# Fitting a minibinder to an Arthrobacter DUF6314 protein

A phenylalanine at the start of a strand, just past a short loop, is the landmark of this site on a DUF6314 domain-containing protein from Arthrobacter. Every structure and outcome here is a model's plausible guess, not a measurement.

The target: MDETAPGSLGVEDPIAFLTGVWWTERRLLDRASGISGTFSGLTTFTPDSDGLAWVEEGTACWPHFQAPASRTYRVSAVGATMIVRFPDQRVLCRLDLRSGQAQDVHGCPLDTYRVAFHIRAADAIEYSWDVTGPAKDHFLSTRLTRLR

The starting binder, 64 residues long: MTLEEYFEIVKEKFKERKIPDDKLWELAEILQYISDVMGGEGLDPSEKTYEYAVKLATGEIKKV

The predicted pose of the binder on its target:
Amino acid sequence: MDETAPGSLGVEDPIAFLTGVWWTERRLLDRASGISGTFSGLTTFTPDSDGLAWVEEGTACWPHFQAPASRTYRVSAVGATMIVRFPDQRVLCRLDLRSGQAQDVHGCPLDTYRVAFHIRAADAIEYSWDVTGPAKDHFLSTRLTRLR
Amino acid sequence: MTLEEYFEIVKEKFKERKIPDDKLWELAEILQYISDVMGGEGLDPSEKTYEYAVKLATGEIKKV
Repeated sequence: MDETAPGSLGVEDPIAFLTGVWWTERRLLDRASGISGTFSGLTTFTPDSDGLAWVEEGTACWPHFQAPASRTYRVSAVGATMIVRFPDQRVLCRLDLRSGQAQDVHGCPLDTYRVAFHIRAADAIEYSWDVTGPAKDHFLSTRLTRLR
Repeated sequence: MTLEEYFEIVKEKFKERKIPDDKLWELAEILQYISDVMGGEGLDPSEKTYEYAVKLATGEIKKV
């Protein structure tokens, strides 16, 4: 059964699909200031006893500096739904990948984080975070390209 | 996390280093920028990232 729109790849096994190493390019636009930042480096999804370790490592670049940066999440799956958690086990989002496209909303006390996740092909993922709150108005766009 | 929250965290974390307040504010801003581009919510940077950010804020490493 193909429920995938053109330009999308449905995934029934998120753990198997994600596992591997992906080149990562991200841009953040601060809509209030017009300033942009970037992150580039590697995303690695590594299997363990409970699912995947989702690790980003690379370089953050802003107009006035650059620095090494890293971030870790946990991924588990229920059917075709990937469940992304912070290291402290709070849920960040749940994304049903069966059609290759999914969205979710994560609320903080002051800010709202809206994710859109799109599997373009076996070797290409795009996702975005739209972050709004009293002091934030950010858009982050990320492209993952599989390296292996 | 707000800039003020980052400032309080780094002020406590580095209290024995006698870093001037103006540099602690710069450190907090650097950490906020890193956290934002990494995806935002309450990033707890690694010790490597903290030490690199201190060097940037104090001038040991030149900014771009």

That phenylalanine, target F65, was surrounded by binder I30, Y33, I34, L56 and V64. Binder V37 and M38 lay on the neighbouring strands, and the loop after helix 2 reached target R71. Each step made replacements in the template, the best design so far.

## The central loop and helix 2

Step 1 made G39->S, S46->A and L56->F. G39 had grazed target Y113 and L140, S46 had brushed S70, and L56 had rested on F65. The replacements greatly weakened predicted binding. Serine hydrogen-bonded to target R71, but binder E41 and V64 lost backbone bonds, suggesting a shifted fit.

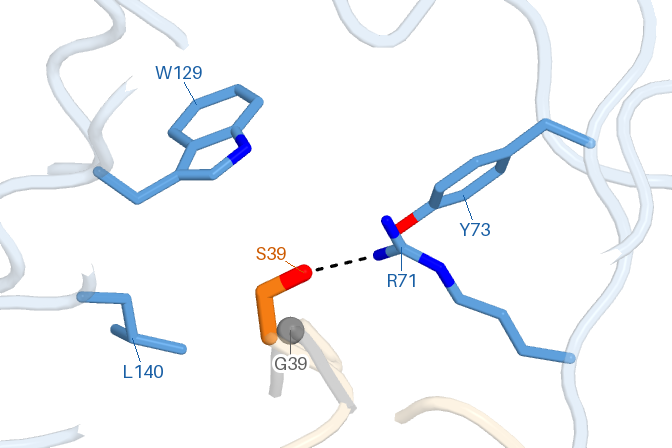
G39->S near target R71, Y73, W129 and L140, with the old side chain gray, the new one orange and target residues blue. Dashes in these pictures mark polar contacts in a single prediction; the text follows the consensus of the predictions, so the two can differ.

Step 2 tried E41->A and L43->A. E41 had formed a salt bridge with target R90, hydrogen-bonded to H106 and R71, and touched F86, C108 and Y113; L43 had leaned on R71. The modelled complex became less stable. Binder A41 kept only target F86 and Y113, and A43 lost steady contact. Losing the glutamate's polar network probably hurt.

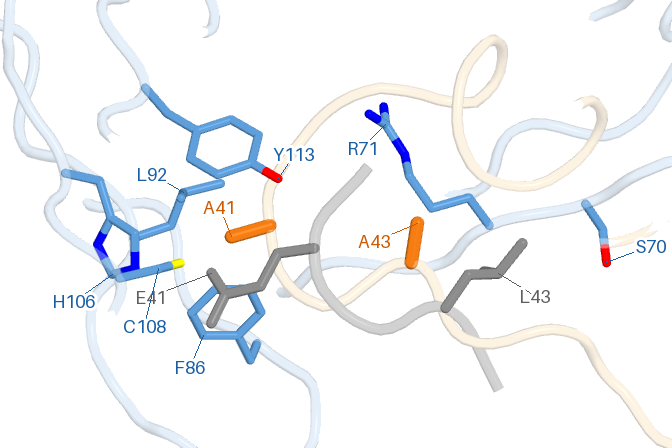
E41->A and L43->A near target R71, F86, H106 and Y113.

Step 3 combined I30->V, Y33->M and V37->P. I30 and Y33 had touched target F65, Y33 and V37 had met W62, and V37 also reached R26, T38 and F39. The prediction was much weaker binding, with no reliable placement of the binder. Proline may have disrupted helix 2.

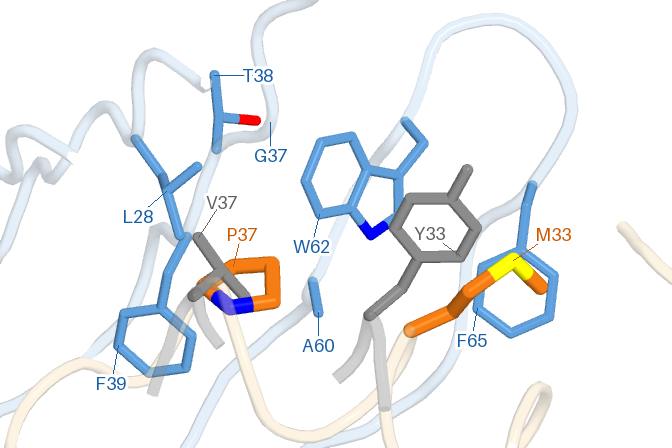
V37->P and Y33->M near target T38, F39, W62 and F65.

## Helix 3 and its neighbours

Step 4 introduced T49->L and K63->D. T49 had skimmed target P68 and A69, and K63 had skimmed H64 and F65. The binder was predicted to grip far more loosely. Aspartate drew closer to those same residues, but binder V64 lost its backbone bond to target H64, perhaps because the tail moved.

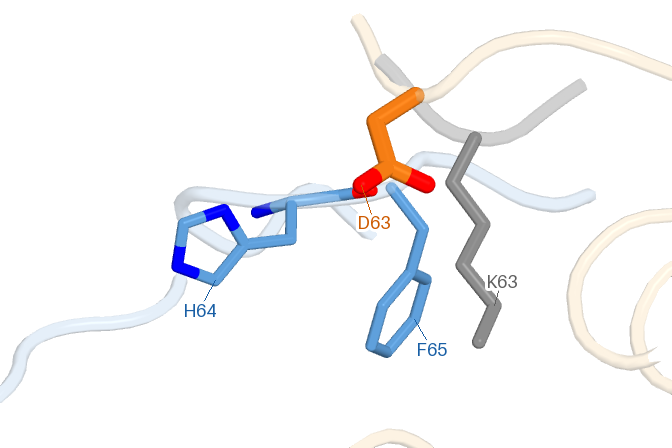
K63->D beside target H64 and F65.

Step 5 made L43->M and Y52->F, where leucine had touched target R71 and tyrosine had covered A67 and P68. The computed result was poorer binding. Phenylalanine kept both partners, while methionine only grazed target S70. Binder V37 also left target F39, so the cause was unclear.

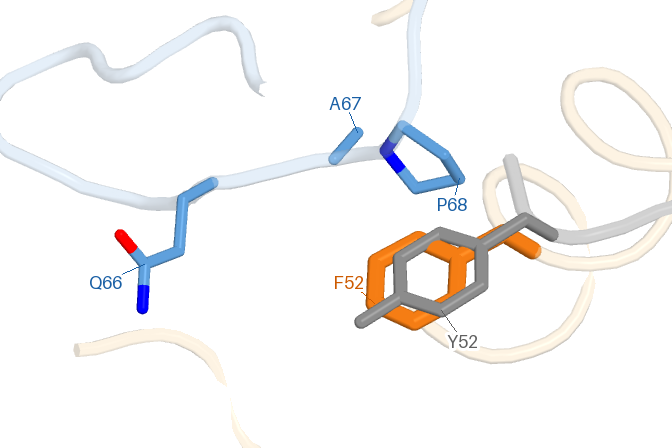
Y52->F beside target Q66, A67 and P68.

Step 6 brought D36->L, M38->Y and Y52->W. D36 had paired with target K136 and touched H138, M38 had nestled among F39, A69, S70 and R71, and Y52 had covered A67 and P68. Predicted binding weakened sharply, and no trustworthy pose emerged. The larger rings may have crowded the interface.

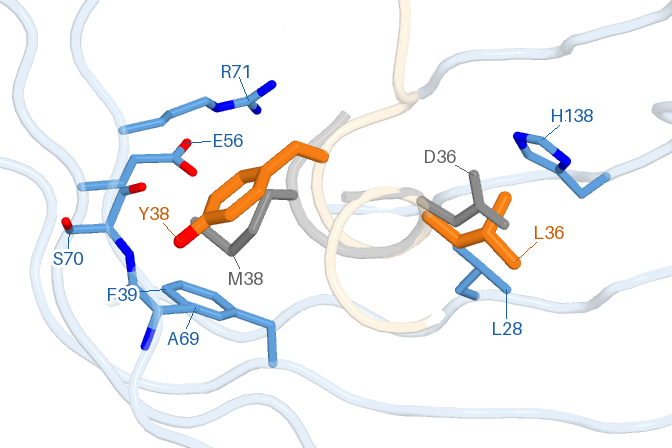
M38->Y and D36->L near target F39, A69, R71 and H138.

Step 7 tried S46->N, Y52->D and L56->Y, at positions that had faced target S70, A67 and P68, and F65, respectively. The complex was expected to be much less stable. Asparagine bonded to target S70 and the new tyrosine to H64's backbone, but aspartate lost A67. The added hydrogen bonds apparently could not offset poorer packing.

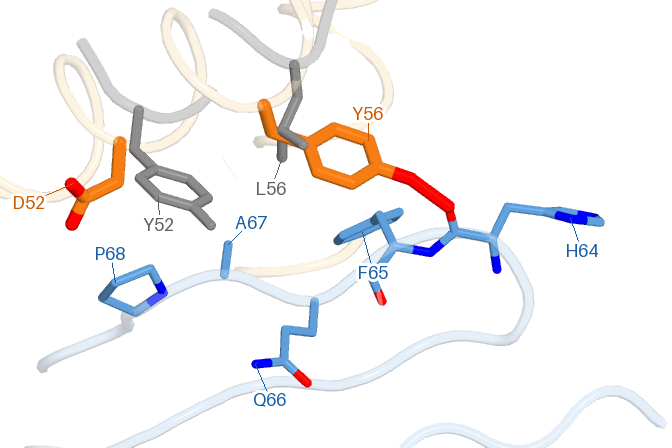
L56->Y and Y52->D near target H64, F65, A67 and P68.

## Around target W62 and F65

Step 8 made I30->R, Y33->K and V37->E, replacing side chains that had lain against target F65, W62 and F39. The forecast was far weaker binding, without a dependable pose. Burying so much charge against aromatic rings was probably costly, though no single replacement could be blamed.

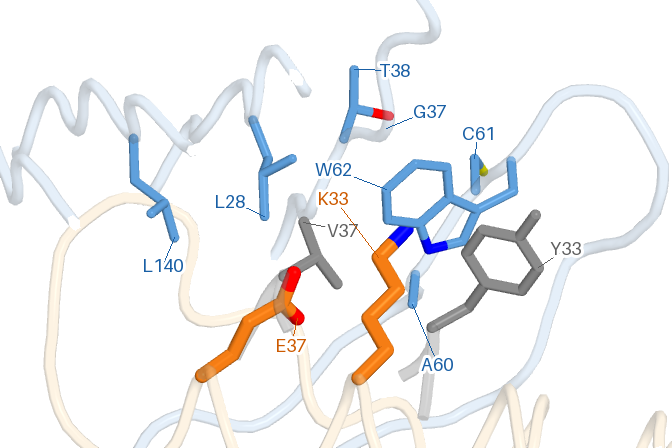
V37->E and Y33->K near target T38, A60 and W62, with the variant laid onto the earlier design's pose.

Step 9 paired I34->V with E41->A. I34 had pressed on target F65, and E41 had held R71, R90 and H106. The modelled grip became far looser. Those polar links vanished, valine made only glancing contacts, and binder L56 left target F65. Both ends of the interface seemed to suffer, despite new bonds elsewhere.

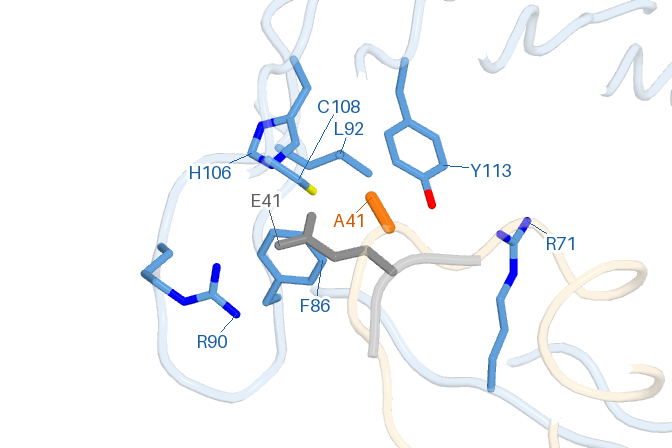
E41->A near target R71, F86, R90, H106 and Y113.

Step 10 introduced Y33->E and V64->N. Both old residues had touched target F65, with backbone bonds from Y33 to W62 and from V64 to H64. This binder was predicted to bind better and became the template. Glutamate kept tyrosine's contacts and added a hydrogen bond to target H64, while asparagine gained bonds to the backbone of W62 and P63. Exposed loop backbone plausibly suited an amide, though either replacement could have helped.

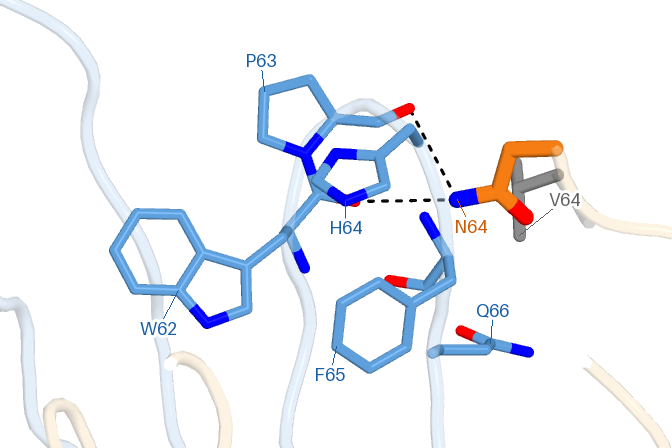
V64->N beside target W62, P63, H64, F65 and Q66.

## The strand carrying target R71

Step 11 made E16->K, L27->A and L43->A. Only L43 had steadily touched the target, at R71. The replacements strengthened predicted binding, and all were carried forward. Alanine still reached target R71, binder G42 gained a backbone bond to it, and binder D36 lost its salt bridge to target K136. A smaller side chain may have let the loop settle, suggesting that E41->A was the liability in step 2.

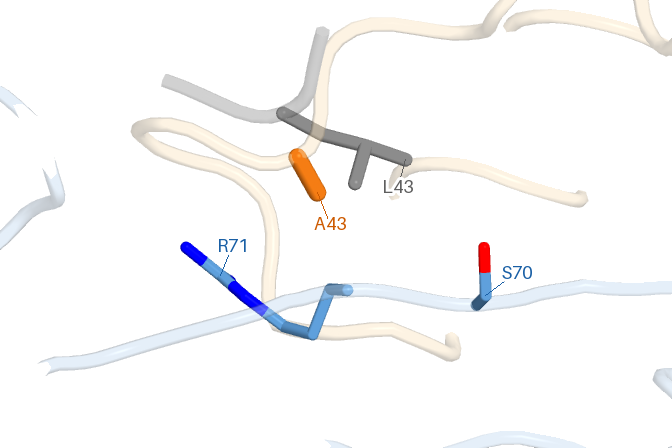
L43->A beside target S70 and R71.

Step 12 tried M38->L, G39->F and Y52->L. M38 had lain between target F39 and R71, G39 had grazed R71, Y113 and L140, and Y52 had covered A67 and P68. The predicted complex was much less stable. The leucines preserved their contacts, and phenylalanine reached target Y73, L92, Y113 and W129. However, binder E41 and G42 lost their backbone bonds. As with serine earlier, replacing the glycine may have distorted the loop.

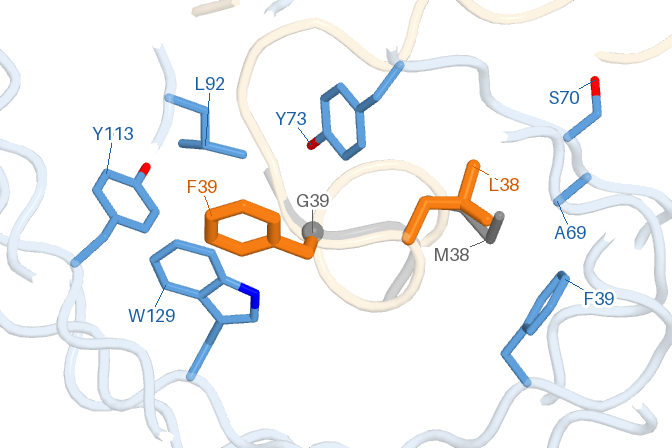
M38->L and G39->F near target F39, Y73, L92, Y113 and W129.

## Both ends of the interface

Step 13 combined I34->V and K63->R. I34 had touched target F65 and A67, while K63 had brushed H64. The expectation was weaker binding. Valine traded target A67 for A60 and A69, and binder N64 lost bonds to target W62 and H64. The shorter side chain may have changed the helix's seating.

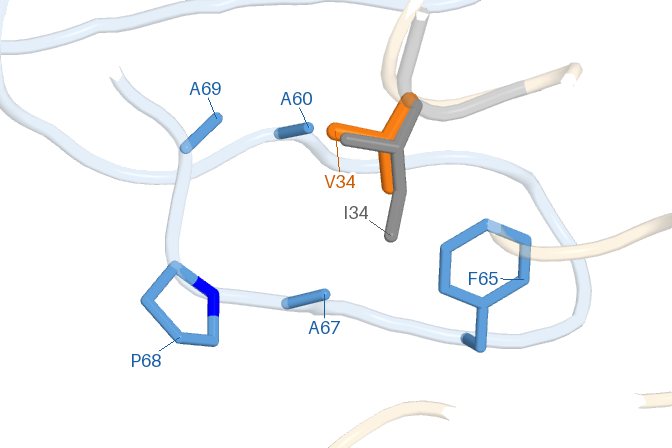
I34->V near target A60, F65, A67 and A69.

Step 14 made E33->R, E41->Y and Y52->R. E33 had bonded to target W62 and H64, E41 to R71, R90, H106 and Y113, and Y52 had covered A67 and P68. The computed grip loosened. The arginines found target D30 and Q66, but binder Y41 kept only nonpolar contacts, again suggesting that this pocket preferred an acid.

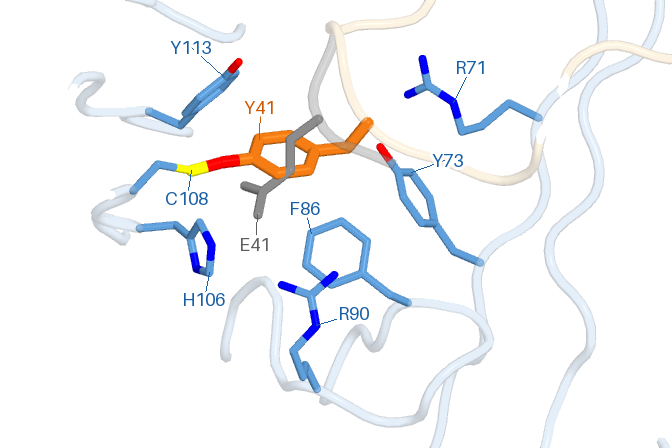
E41->Y among target R71, F86, R90, H106, C108 and Y113.

Step 15 brought V37->D, A43->D and N64->E. V37 had sat on target T38, F39 and A60, A43 on R71, and N64 along W62, H64 and F65. Predicted binding was far worse, with no credible pose. Like proline and glutamate before it, aspartate may have been unsuited to valine's snug position, though it never came alone.

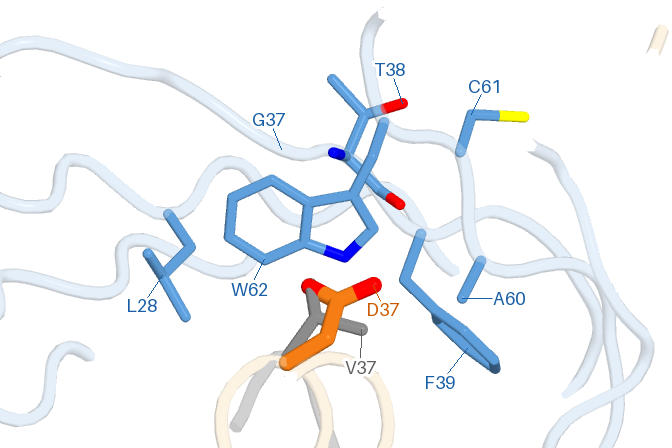
V37->D near target T38, F39, A60 and W62.

## The binder's tail and the edge of helix 2

Step 16 tried A43->Q, L56->F and N64->V. A43 had touched target R71, L56 had touched F65, and N64 had bonded to the backbone around H64. The replacements greatly weakened modelled binding. Valine made no lasting contact. Glutamine reached target T72, but binder E41 and G42 lost their bonds to R71, so the tail and loop probably both contributed.

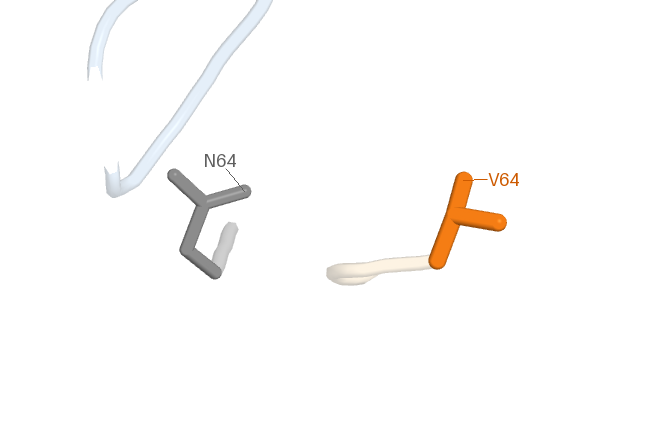
N64->V with the old binder laid onto the new pose and no target residue close enough to draw.

Step 17 made R17->K, E33->D and S35->E. R17 and S35 had lacked steady target contacts, while E33 had met W62, H64 and F65. The complex was predicted to be more stable, making this the template. Aspartate gave up the bond to target H64, and binder E35 just reached target K136. Charge attraction may have helped, but the contacts explained little.

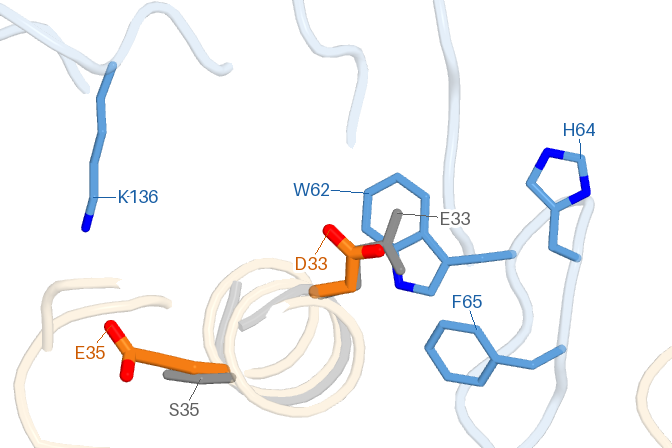
E33->D and S35->E near target W62, H64, F65 and K136.

Step 18 paired E35->Q with K63->R, where the old residues had lightly touched target K136 and H64. The prediction was weaker binding. Glutamine lost contact, and binder E41 and N64 shed hydrogen bonds. Removing the charge might have mattered, but K63->R had also accompanied the decline in step 13.

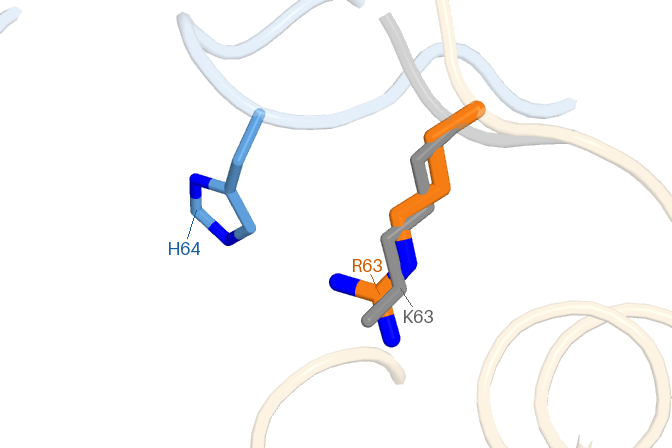
K63->R beside target H64.

Step 19 combined D33->E, L56->I and N64->Q. D33 had met target W62, L56 had rested on F65, and N64 had bonded along the backbone there. The expected grip was far looser. Glutamate regained target H64 and isoleucine kept F65, but glutamine lost all of asparagine's hydrogen bonds. Its extra carbon may have misplaced the amide.

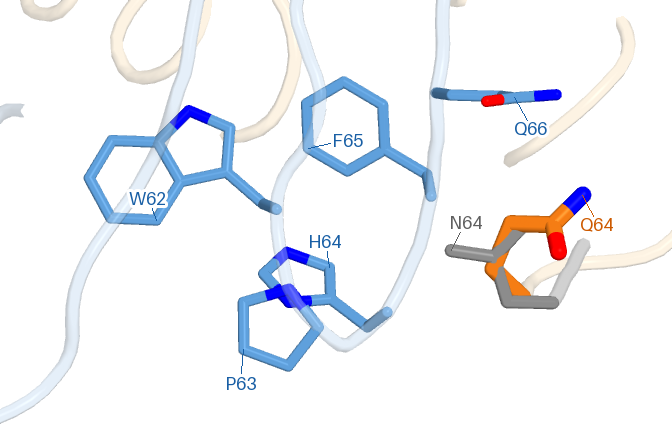
N64->Q beside target W62, P63, H64, F65 and Q66.

## The whole interface

The best design came from step 17 and carried E16->K, R17->K, L27->A, Y33->D, S35->E, L43->A and V64->N. It was predicted to bind far better than the starting binder, with a confidently modelled interface.

Its sequence: MTLEEYFEIVKEKFKKKKIPDDKLWEAAEILQDIEDVMGGEGADPSEKTYEYAVKLATGEIKKN

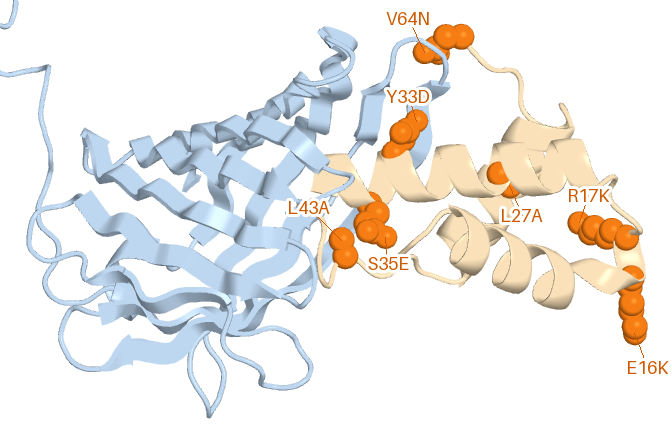
The final complex, with the target pale blue, the binder pale orange and side chains that differ from the start as orange spheres.

Because replacements came in groups, individual preferences remain inferences. The predictions favor aliphatic side chains around target F65, supplied by binder I30, I34 and L56, with V37 and M38 on the adjoining strands and Y52 over target A67 and P68. They favor glutamate at binder 41 for target R90 and H106, and a compact loop with G39, G42 and A43 along target R71. Near target W62 and H64, they favor asparagine at binder 64 and accept a small acid at 33.

They argue against charge or proline at binder 37, bulky rings at 38, 39 or 56, and shortening I34. Above all, they disfavor new contacts gained at the expense of the hydrogen bonds made by E41 and N64.